Reading a nanobody interface on a DUF1883 domain

The feature to notice first on this target is a tyrosine in a strand, which several residues of the nanobody touch at once. The target is a DUF1883 domain-containing protein from Propionispira, and the sequence shown may be only one domain of it. Every structure and every verdict below came from computer models; nothing was measured at the bench.

Target sequence: MNFIKYDLGPVAGGNKVRVTLDIQANVMLMDRMNFSLYNDSLAFKYFGGYYKNSPVTIDVPDTDHWYVIIDLGGAAGPVKTTCSVIS

Starting nanobody sequence: QVQLQESGGGLVQAGGSLRLSCAASGSDIDEYDMGWYRQAPGKEREFVAGITPFGRSYYADSVKGRFTISRDNDTVYLQMNSLKPEDTAVYYCAAVREFRGVDESGWDYWGQGTQVTVSS

Folding the sequences together gives this model.
């Protein structure tokens, strides 16, 4: 599976995640448990969706250990992304 | 607005296979998460399978390894293999633009359902 992973570690609820992209992507914010379910192709929960434009901002709903997964749908070539936590 | 129409249900012997289709209409349907739910008589509607806009599939534990979800432009499919009598249910297609998990309330659009009956 081809995706970019950002391990954000502990993030307090109420903060936001800011992602920059140079192509469209499925941007997914998920906690540690749901990242494990995602890896096993089981029912999981994520926040986000399909985005054509940058930057993308996603609210962090709870204090937890968070990941951002960026799925490019098998797009070829170099892709530039950034991901940061903002308040 | 998104409209969803399921087809492909029917009667099949245990161990058999069926392929369900969900025709979706609406702007930018390829940007939606799509999914399948089912409801057996006397039970609550339960998640079966989902697929992200870029084709990442995810499954209820009870169907993983037997069912395969896929998508093609405006159509979503559910290939059901090794069917069991317990799979008997009305199967519903669902769609959402901003995914919120597999709870029923996380989906904004629903089809009318198609009946699948698996006989022993």

Residues are counted straight along each chain, not by an antibody numbering scheme. The tyrosine is the target's Y50. In the starting model, the nanobody's E31 in CDR1 and P53 and F54 in CDR2 all packed against it, and the side chain of R97 in CDR3 hydrogen-bonded to its backbone. Near Y50 lay the target's K52, a positive charge that E31 met with a salt bridge. F54 also touched Q24, A25, N26, D71, L72 and G73. The other side of the site was a loop, S41 to G48, rich in aromatic residues: F44, Y46 and F47. Nanobody residue Y58 packed on F44, F99 packed on K45 and Y46, and Y59 paired backbone to backbone with S41 and A43. Each candidate below is compared with the parent, meaning the best design so far.

The first candidate carried two neighboring CDR2 mutations, Y58D and Y59K. It was a far poorer predicted binder, and the parent was kept. In the parent, Y58 packed on the target's F44, while Y59 used its backbone to bond with S41 and A43. The model gave no reliable placement for the candidate, so its own contacts can't be read. One inference is that aspartate, small and charged, was a poor partner for the aromatic F44. The pair was tried together, so the blame can't be divided.

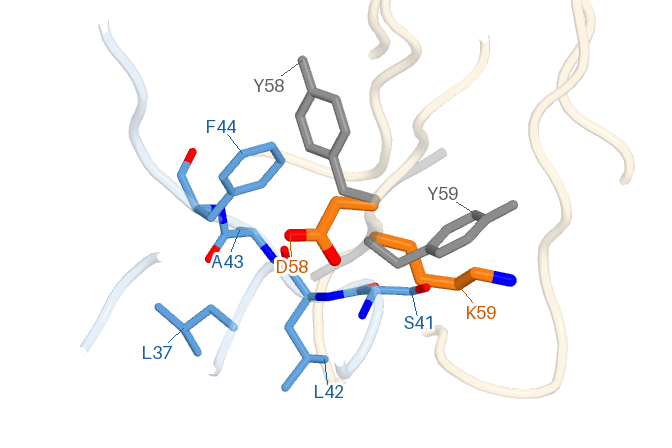
Y58D and Y59K laid onto the parent's pose, with the old side chains in gray, the new ones in orange and the target's L37, S41, L42, A43 and F44 in blue. Each close-up shows one of several predicted models, with close polar atoms joined by dashes; the description keeps to bonds found in a majority of the models.

Next came F54Y with R56G, also in CDR2. The pair was expected to hurt binding badly, and the parent stood. F54 had the widest set of contacts in the interface, and R56 packed on the target's M1 and Y38 while its side chain hydrogen-bonded to the backbone of Y38. Glycine has no side chain to do any of that, which probably contributed. With no dependable pose for the candidate, the share due to F54Y stays unknown.

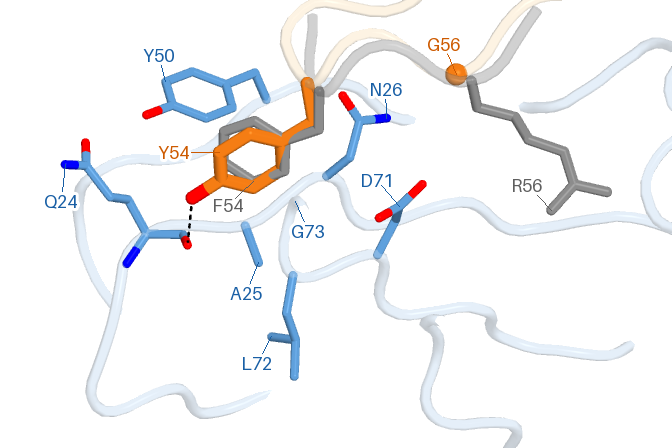
F54Y and R56G beside the target's Q24, A25, N26, Y50, D71, L72 and G73.

A candidate with R56N alone followed. It came out level with the parent in the prediction, so it was not carried forward. Arginine's contacts with M1 and Y38 were gone, and the shorter asparagine hydrogen-bonded to the target's D71 instead. The new polar contact may have made up for the lost ones.

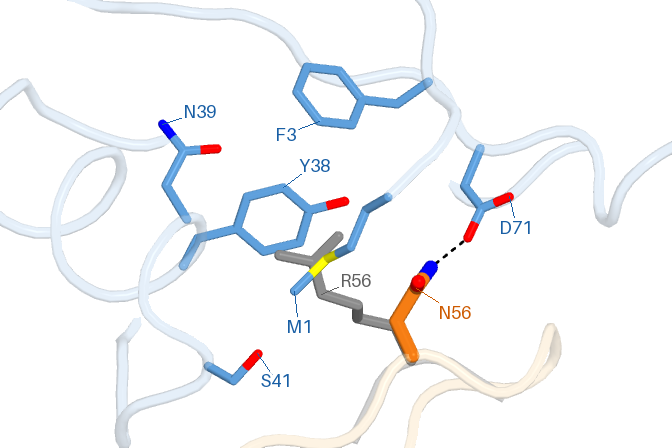
R56N beside the target's M1, F3, Y38, N39, S41 and D71.

The mutation T52H, again in CDR2, came next. This candidate fell far behind in the prediction, and the parent remained. T52 had only slight contact with the target's N26 and Y46, so little was lost by removing it. Histidine is larger than threonine, and the likeliest reading is that the space there did not suit it. The modelled complex was too uncertain to show where the histidine went.

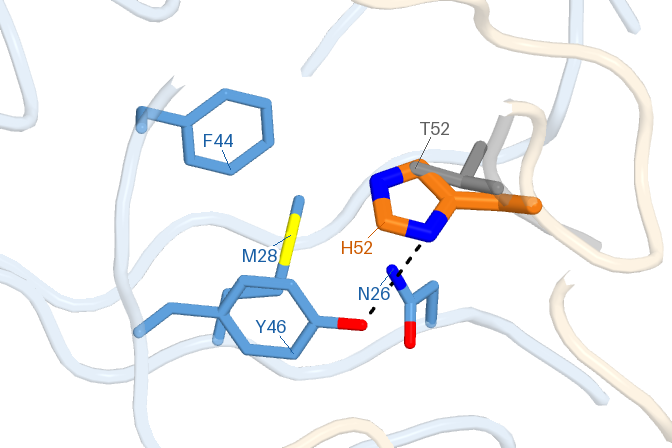
T52H beside the target's N26, M28, F44 and Y46.

In CDR3, F99G replaced a large aromatic side chain with none at all. The candidate came out far ahead in the prediction and became the new parent. F99 had packed on the target's K45 and Y46; G99 instead paired backbone to backbone with G48. Elsewhere, R56 gained a salt bridge with D71, R100 packed on F47, and the backbone of V102 bonded with that of F44. Losing the bulk at 99 may have let CDR3 settle closer to the target's loop.

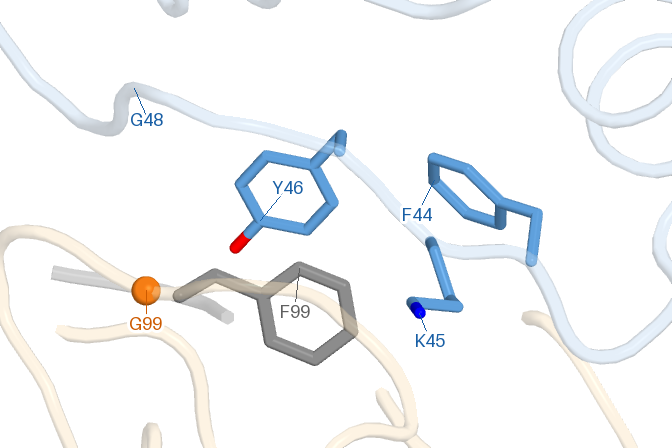
F99G beside the target's F44, K45, Y46 and G48.

With G99 in place, the next candidate combined E31K in CDR1 with S57D in CDR2. It was a far poorer predicted binder than the parent, which was kept. E31 had packed on the target's Y50 and K52 and formed a salt bridge with K52; K31 kept only the packing on Y50. Two lysines carry the same charge, so repulsion probably replaced attraction. S57 touched S41 only lightly, and D57 did the same, but S57D was not tested alone.

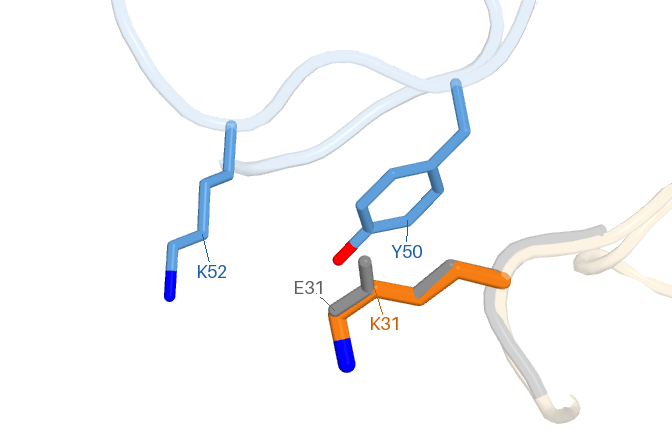
E31K beside the target's Y50 and K52.

The same CDR1 position was then changed by E31Y alone. The mutation was expected to hurt, though less severely than the previous pair, and the parent stayed. Y31 still packed on the target's Y50 and K52, but the salt bridge with K52 was gone. In this parent, it seems, the aromatic ring did not make up for the lost charge.

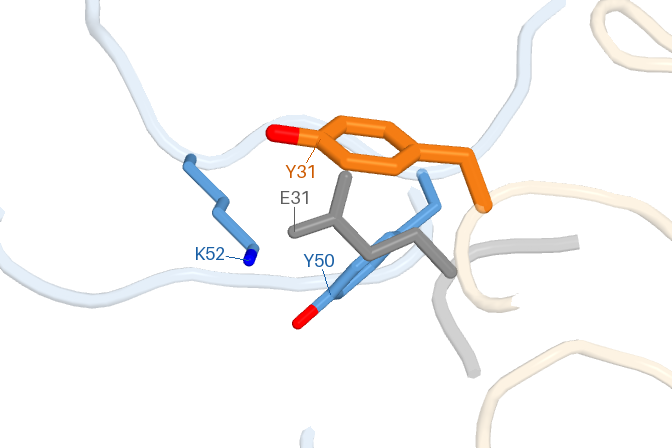
E31Y beside the target's Y50 and K52.

Another candidate joined R56N to G99T. It landed far behind the parent in the prediction and was dropped. By now R56 was bonded to the target's Y38 and held a salt bridge with D71, while G99 paired with the backbone of G48. No trustworthy pose emerged to show what replaced these contacts. Asparagine has no charge to offer D71, which may be part of the answer, but G99T came along with it and neither mutation can be singled out.

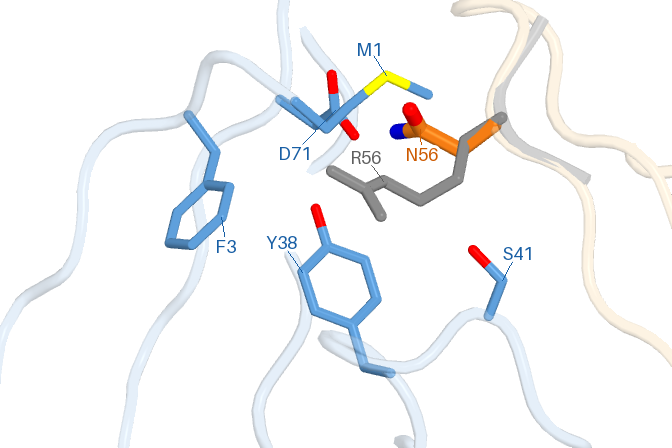
R56N laid onto the parent's pose, beside the target's M1, F3, Y38, S41 and D71.

P53N, in CDR2, was tested by itself. It was expected to hurt a great deal, so the parent did not change. The contacts alone would not suggest this: N53 still packed on the target's Y50 and added a hydrogen bond to N26, F54 now packed on D71, and Y58 on S41. Only the bond from R56 to Y38 was lost. Proline is stiffer than asparagine, and a looser CDR2 is one possible explanation, but the contacts do not show it.

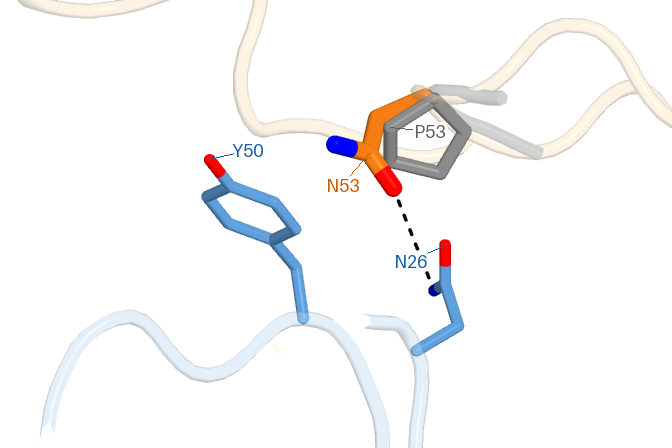
P53N beside the target's N26 and Y50.

The CDR3 mutation E98K reversed a charge. The candidate was neither a better nor a poorer predicted binder, and the parent was retained. E98 had packed on the target's Y51; K98 packed on both G48 and Y51, and its side chain hydrogen-bonded to the backbone of Y50. These extra contacts brought no predicted benefit, and nothing in the model says why.

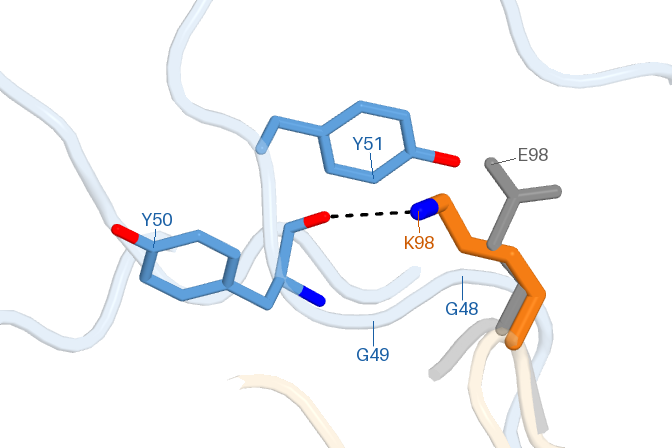
E98K beside the target's G48, G49, Y50 and Y51.

Two CDR2 mutations, F54L and R56H, made up the next candidate. It was a better predicted binder and became the parent. L54 packed on the target's A25, N26, Y50 and L72, and its backbone hydrogen-bonded to N26. H56 gave up the salt bridge with D71 and the bond to Y38, but packed on Y38 and F44. T52 gained a hydrogen bond to N26. Leucine is smaller than phenylalanine yet still nonpolar, so it may simply have fitted this patch better. The pair was not separated, and H56 may deserve some of the credit.

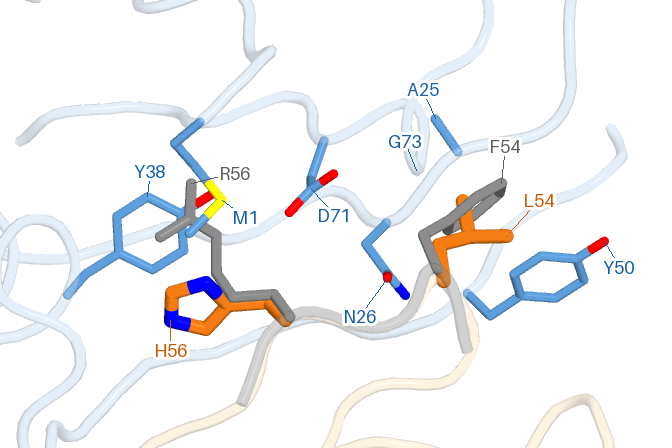
F54L and R56H beside the target's M1, A25, N26, Y38, Y50, D71 and G73.

H56M in CDR2 then came together with G99L in CDR3. The prediction put this candidate far behind, and the parent was kept. M56 packed on the target's M1, Y38 and F44, so that position lost little contact. L99 packed on Y46 but no longer paired with the backbone of G48. Also lost were the backbone bonds from L54 to N26, from R100 to Y46 and from V102 to F44. A likely reading is that a side chain at 99 pushed CDR3 out of place, though H56M cannot be cleared.

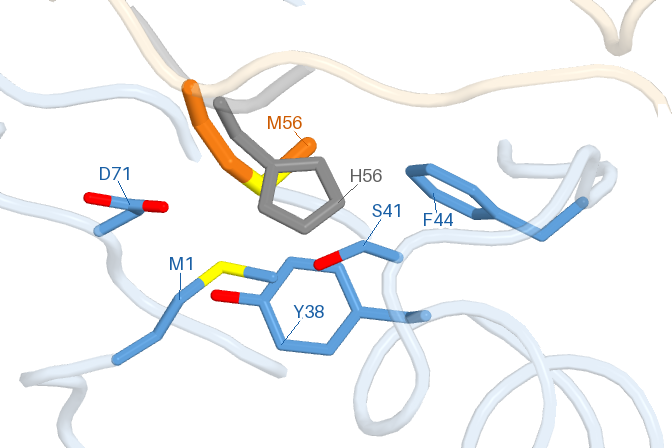
H56M beside the target's M1, Y38, S41, F44 and D71.

T52N and Y59R were tried as a pair in CDR2. Predicted binding was about the same, and the parent stayed. N52 packed on the target's N26 where T52 had bonded to it. R59 kept the backbone pairing with S41 and A43, and its side chain added a bond to the backbone of S41. E98 gained packing and a hydrogen bond on Y51. Against that, L54 lost its backbone bond to N26, H56 its packing on F44, and K64 its bond to the backbone of D40. Gains and losses may have canceled out.

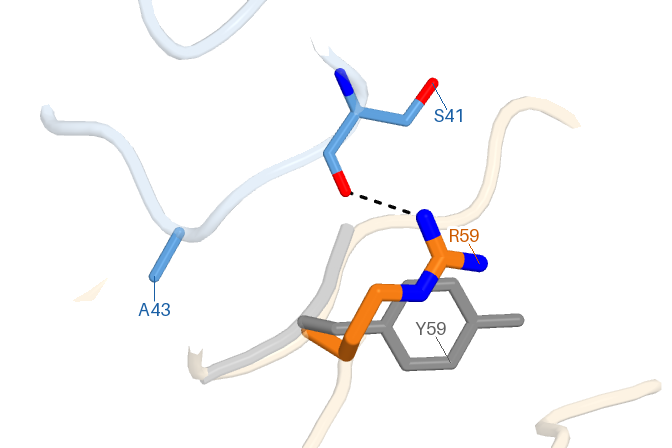
Y59R beside the target's S41 and A43.

In CDR3, G101A was paired with V102F. This candidate was a poorer predicted binder, by a plain margin, and was not kept. V102 had packed on the target's A43, F44 and K45 and paired with the backbone of F44; F102 packed only on K45 and Y46, without that pairing. A101 picked up contact with F47. Phenylalanine's greater bulk may have been hard to accommodate at 102, but the two mutations were not tested apart.

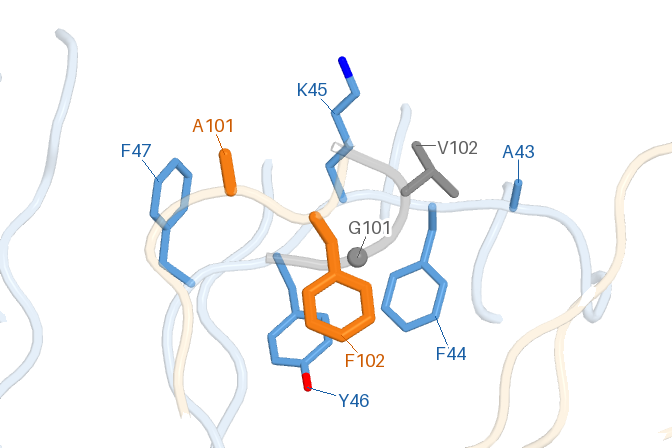
G101A and V102F beside the target's A43, F44, K45, Y46 and F47.

R100F was another single mutation in CDR3. It came out even with its parent in the prediction, so the parent was unchanged. Both R100 and F100 packed on the target's F47. The backbone pairing with Y46 disappeared, as did the packing of V102 on F44. An aromatic side chain is a natural neighbor for F47, which may have covered those losses.

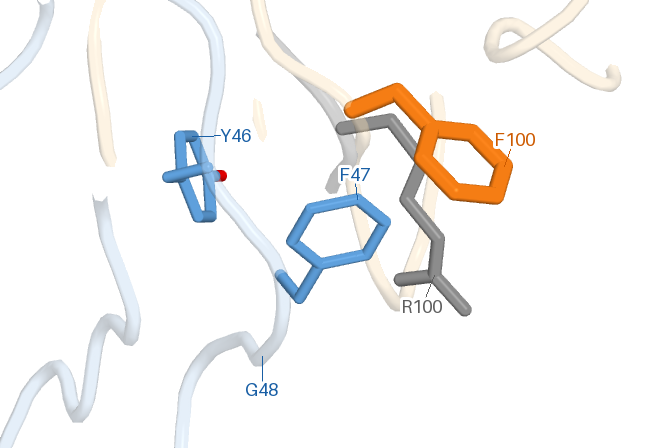
R100F beside the target's Y46, F47 and G48.

Y58V returned to the CDR2 position facing the target's F44, this time alone. The mutation was expected to hurt severely, and the parent held. Valine is nonpolar but smaller than tyrosine and has no aromatic ring, so it probably could not cover F44 as Y58 did. The model again offered no pose firm enough to check this.

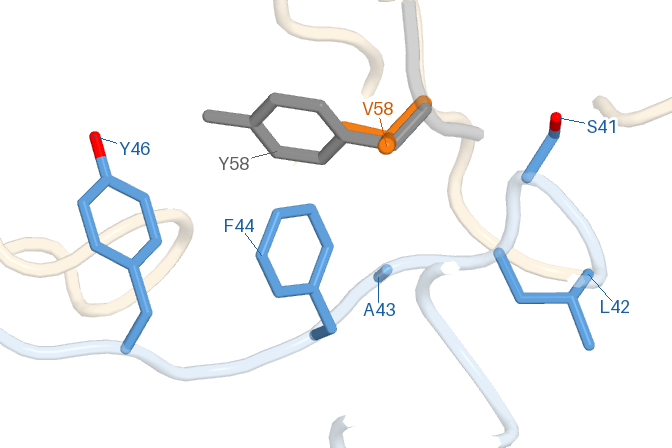
Y58V beside the target's S41, L42, A43, F44 and Y46.

E31Y came back in a different parent, now joined by G101R. This candidate came out ahead in the prediction and was carried forward. Y31 packed on the target's Y50 and K52 in place of E31's salt bridge, and the neighboring D30 now formed a salt bridge with K52. That may be why tyrosine was affordable here: the charge was supplied from next door. R101 made only slight contact with K45, and V102 lost its backbone bond with F44. Whether the gain came from G101R, from the changed parent or from both together cannot be told.

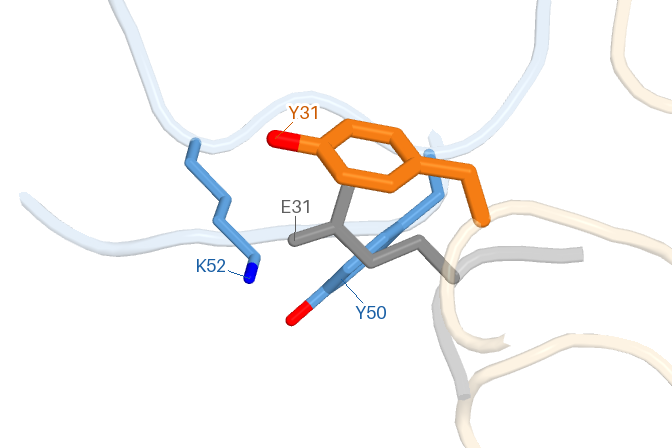
E31Y beside the target's Y50 and K52.

This was the best design overall, predicted to bind far better than the starting nanobody. It carried E31Y, F54L, R56H, F99G and G101R.

Final nanobody sequence: QVQLQESGGGLVQAGGSLRLSCAASGSDIDYYDMGWYRQAPGKEREFVAGITPLGHSYYADSVKGRFTISRDNDTVYLQMNSLKPEDTAVYYCAAVREGRRVDESGWDYWGQGTQVTVSS

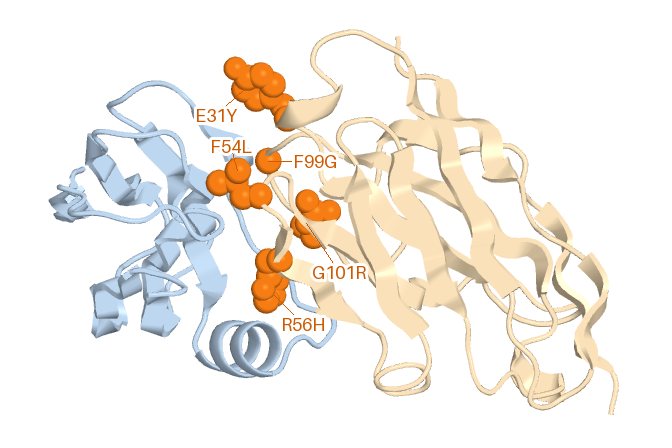
The whole final complex, with the target in pale blue, the nanobody in pale orange and the side chains that differ from the start as orange spheres.

What, then, does this target want from a binder? Around Y50 and K52, the predictions favor a side chain at 31 that packs on the tyrosine, with a negative charge at 31 or 30 to meet the lysine. A lysine at 31 is best avoided, although it was tested only alongside S57D. At 54 they favor a nonpolar side chain that covers A25, N26, Y50 and L72. Leucine did well there, in company with R56H; tyrosine appeared only in a failed pair.

At 58, facing F44, the predictions favor tyrosine: valine alone was costly, and aspartate failed as part of a pair. Position 59 works mainly through its backbone, and arginine was tolerated there. P53 is worth keeping. Position 52 accepted threonine, and asparagine within a neutral pair, but not histidine. Position 56 is more flexible, since arginine, asparagine and histidine each served in some setting, usually in contact with Y38 or D71.

In CDR3, the clearest preference is for glycine at 99, beside G48. Phenylalanine was much worse there, and threonine and leucine both appeared in failed pairs. Positions 98 and 100 tolerated the single changes tried. Valine at 102 looks safer than phenylalanine, with the doubt that G101A came along too. The broad lesson is to cover the aromatic residues, answer K52 with a negative charge, and avoid bulk where CDR3 runs close to the target's loop.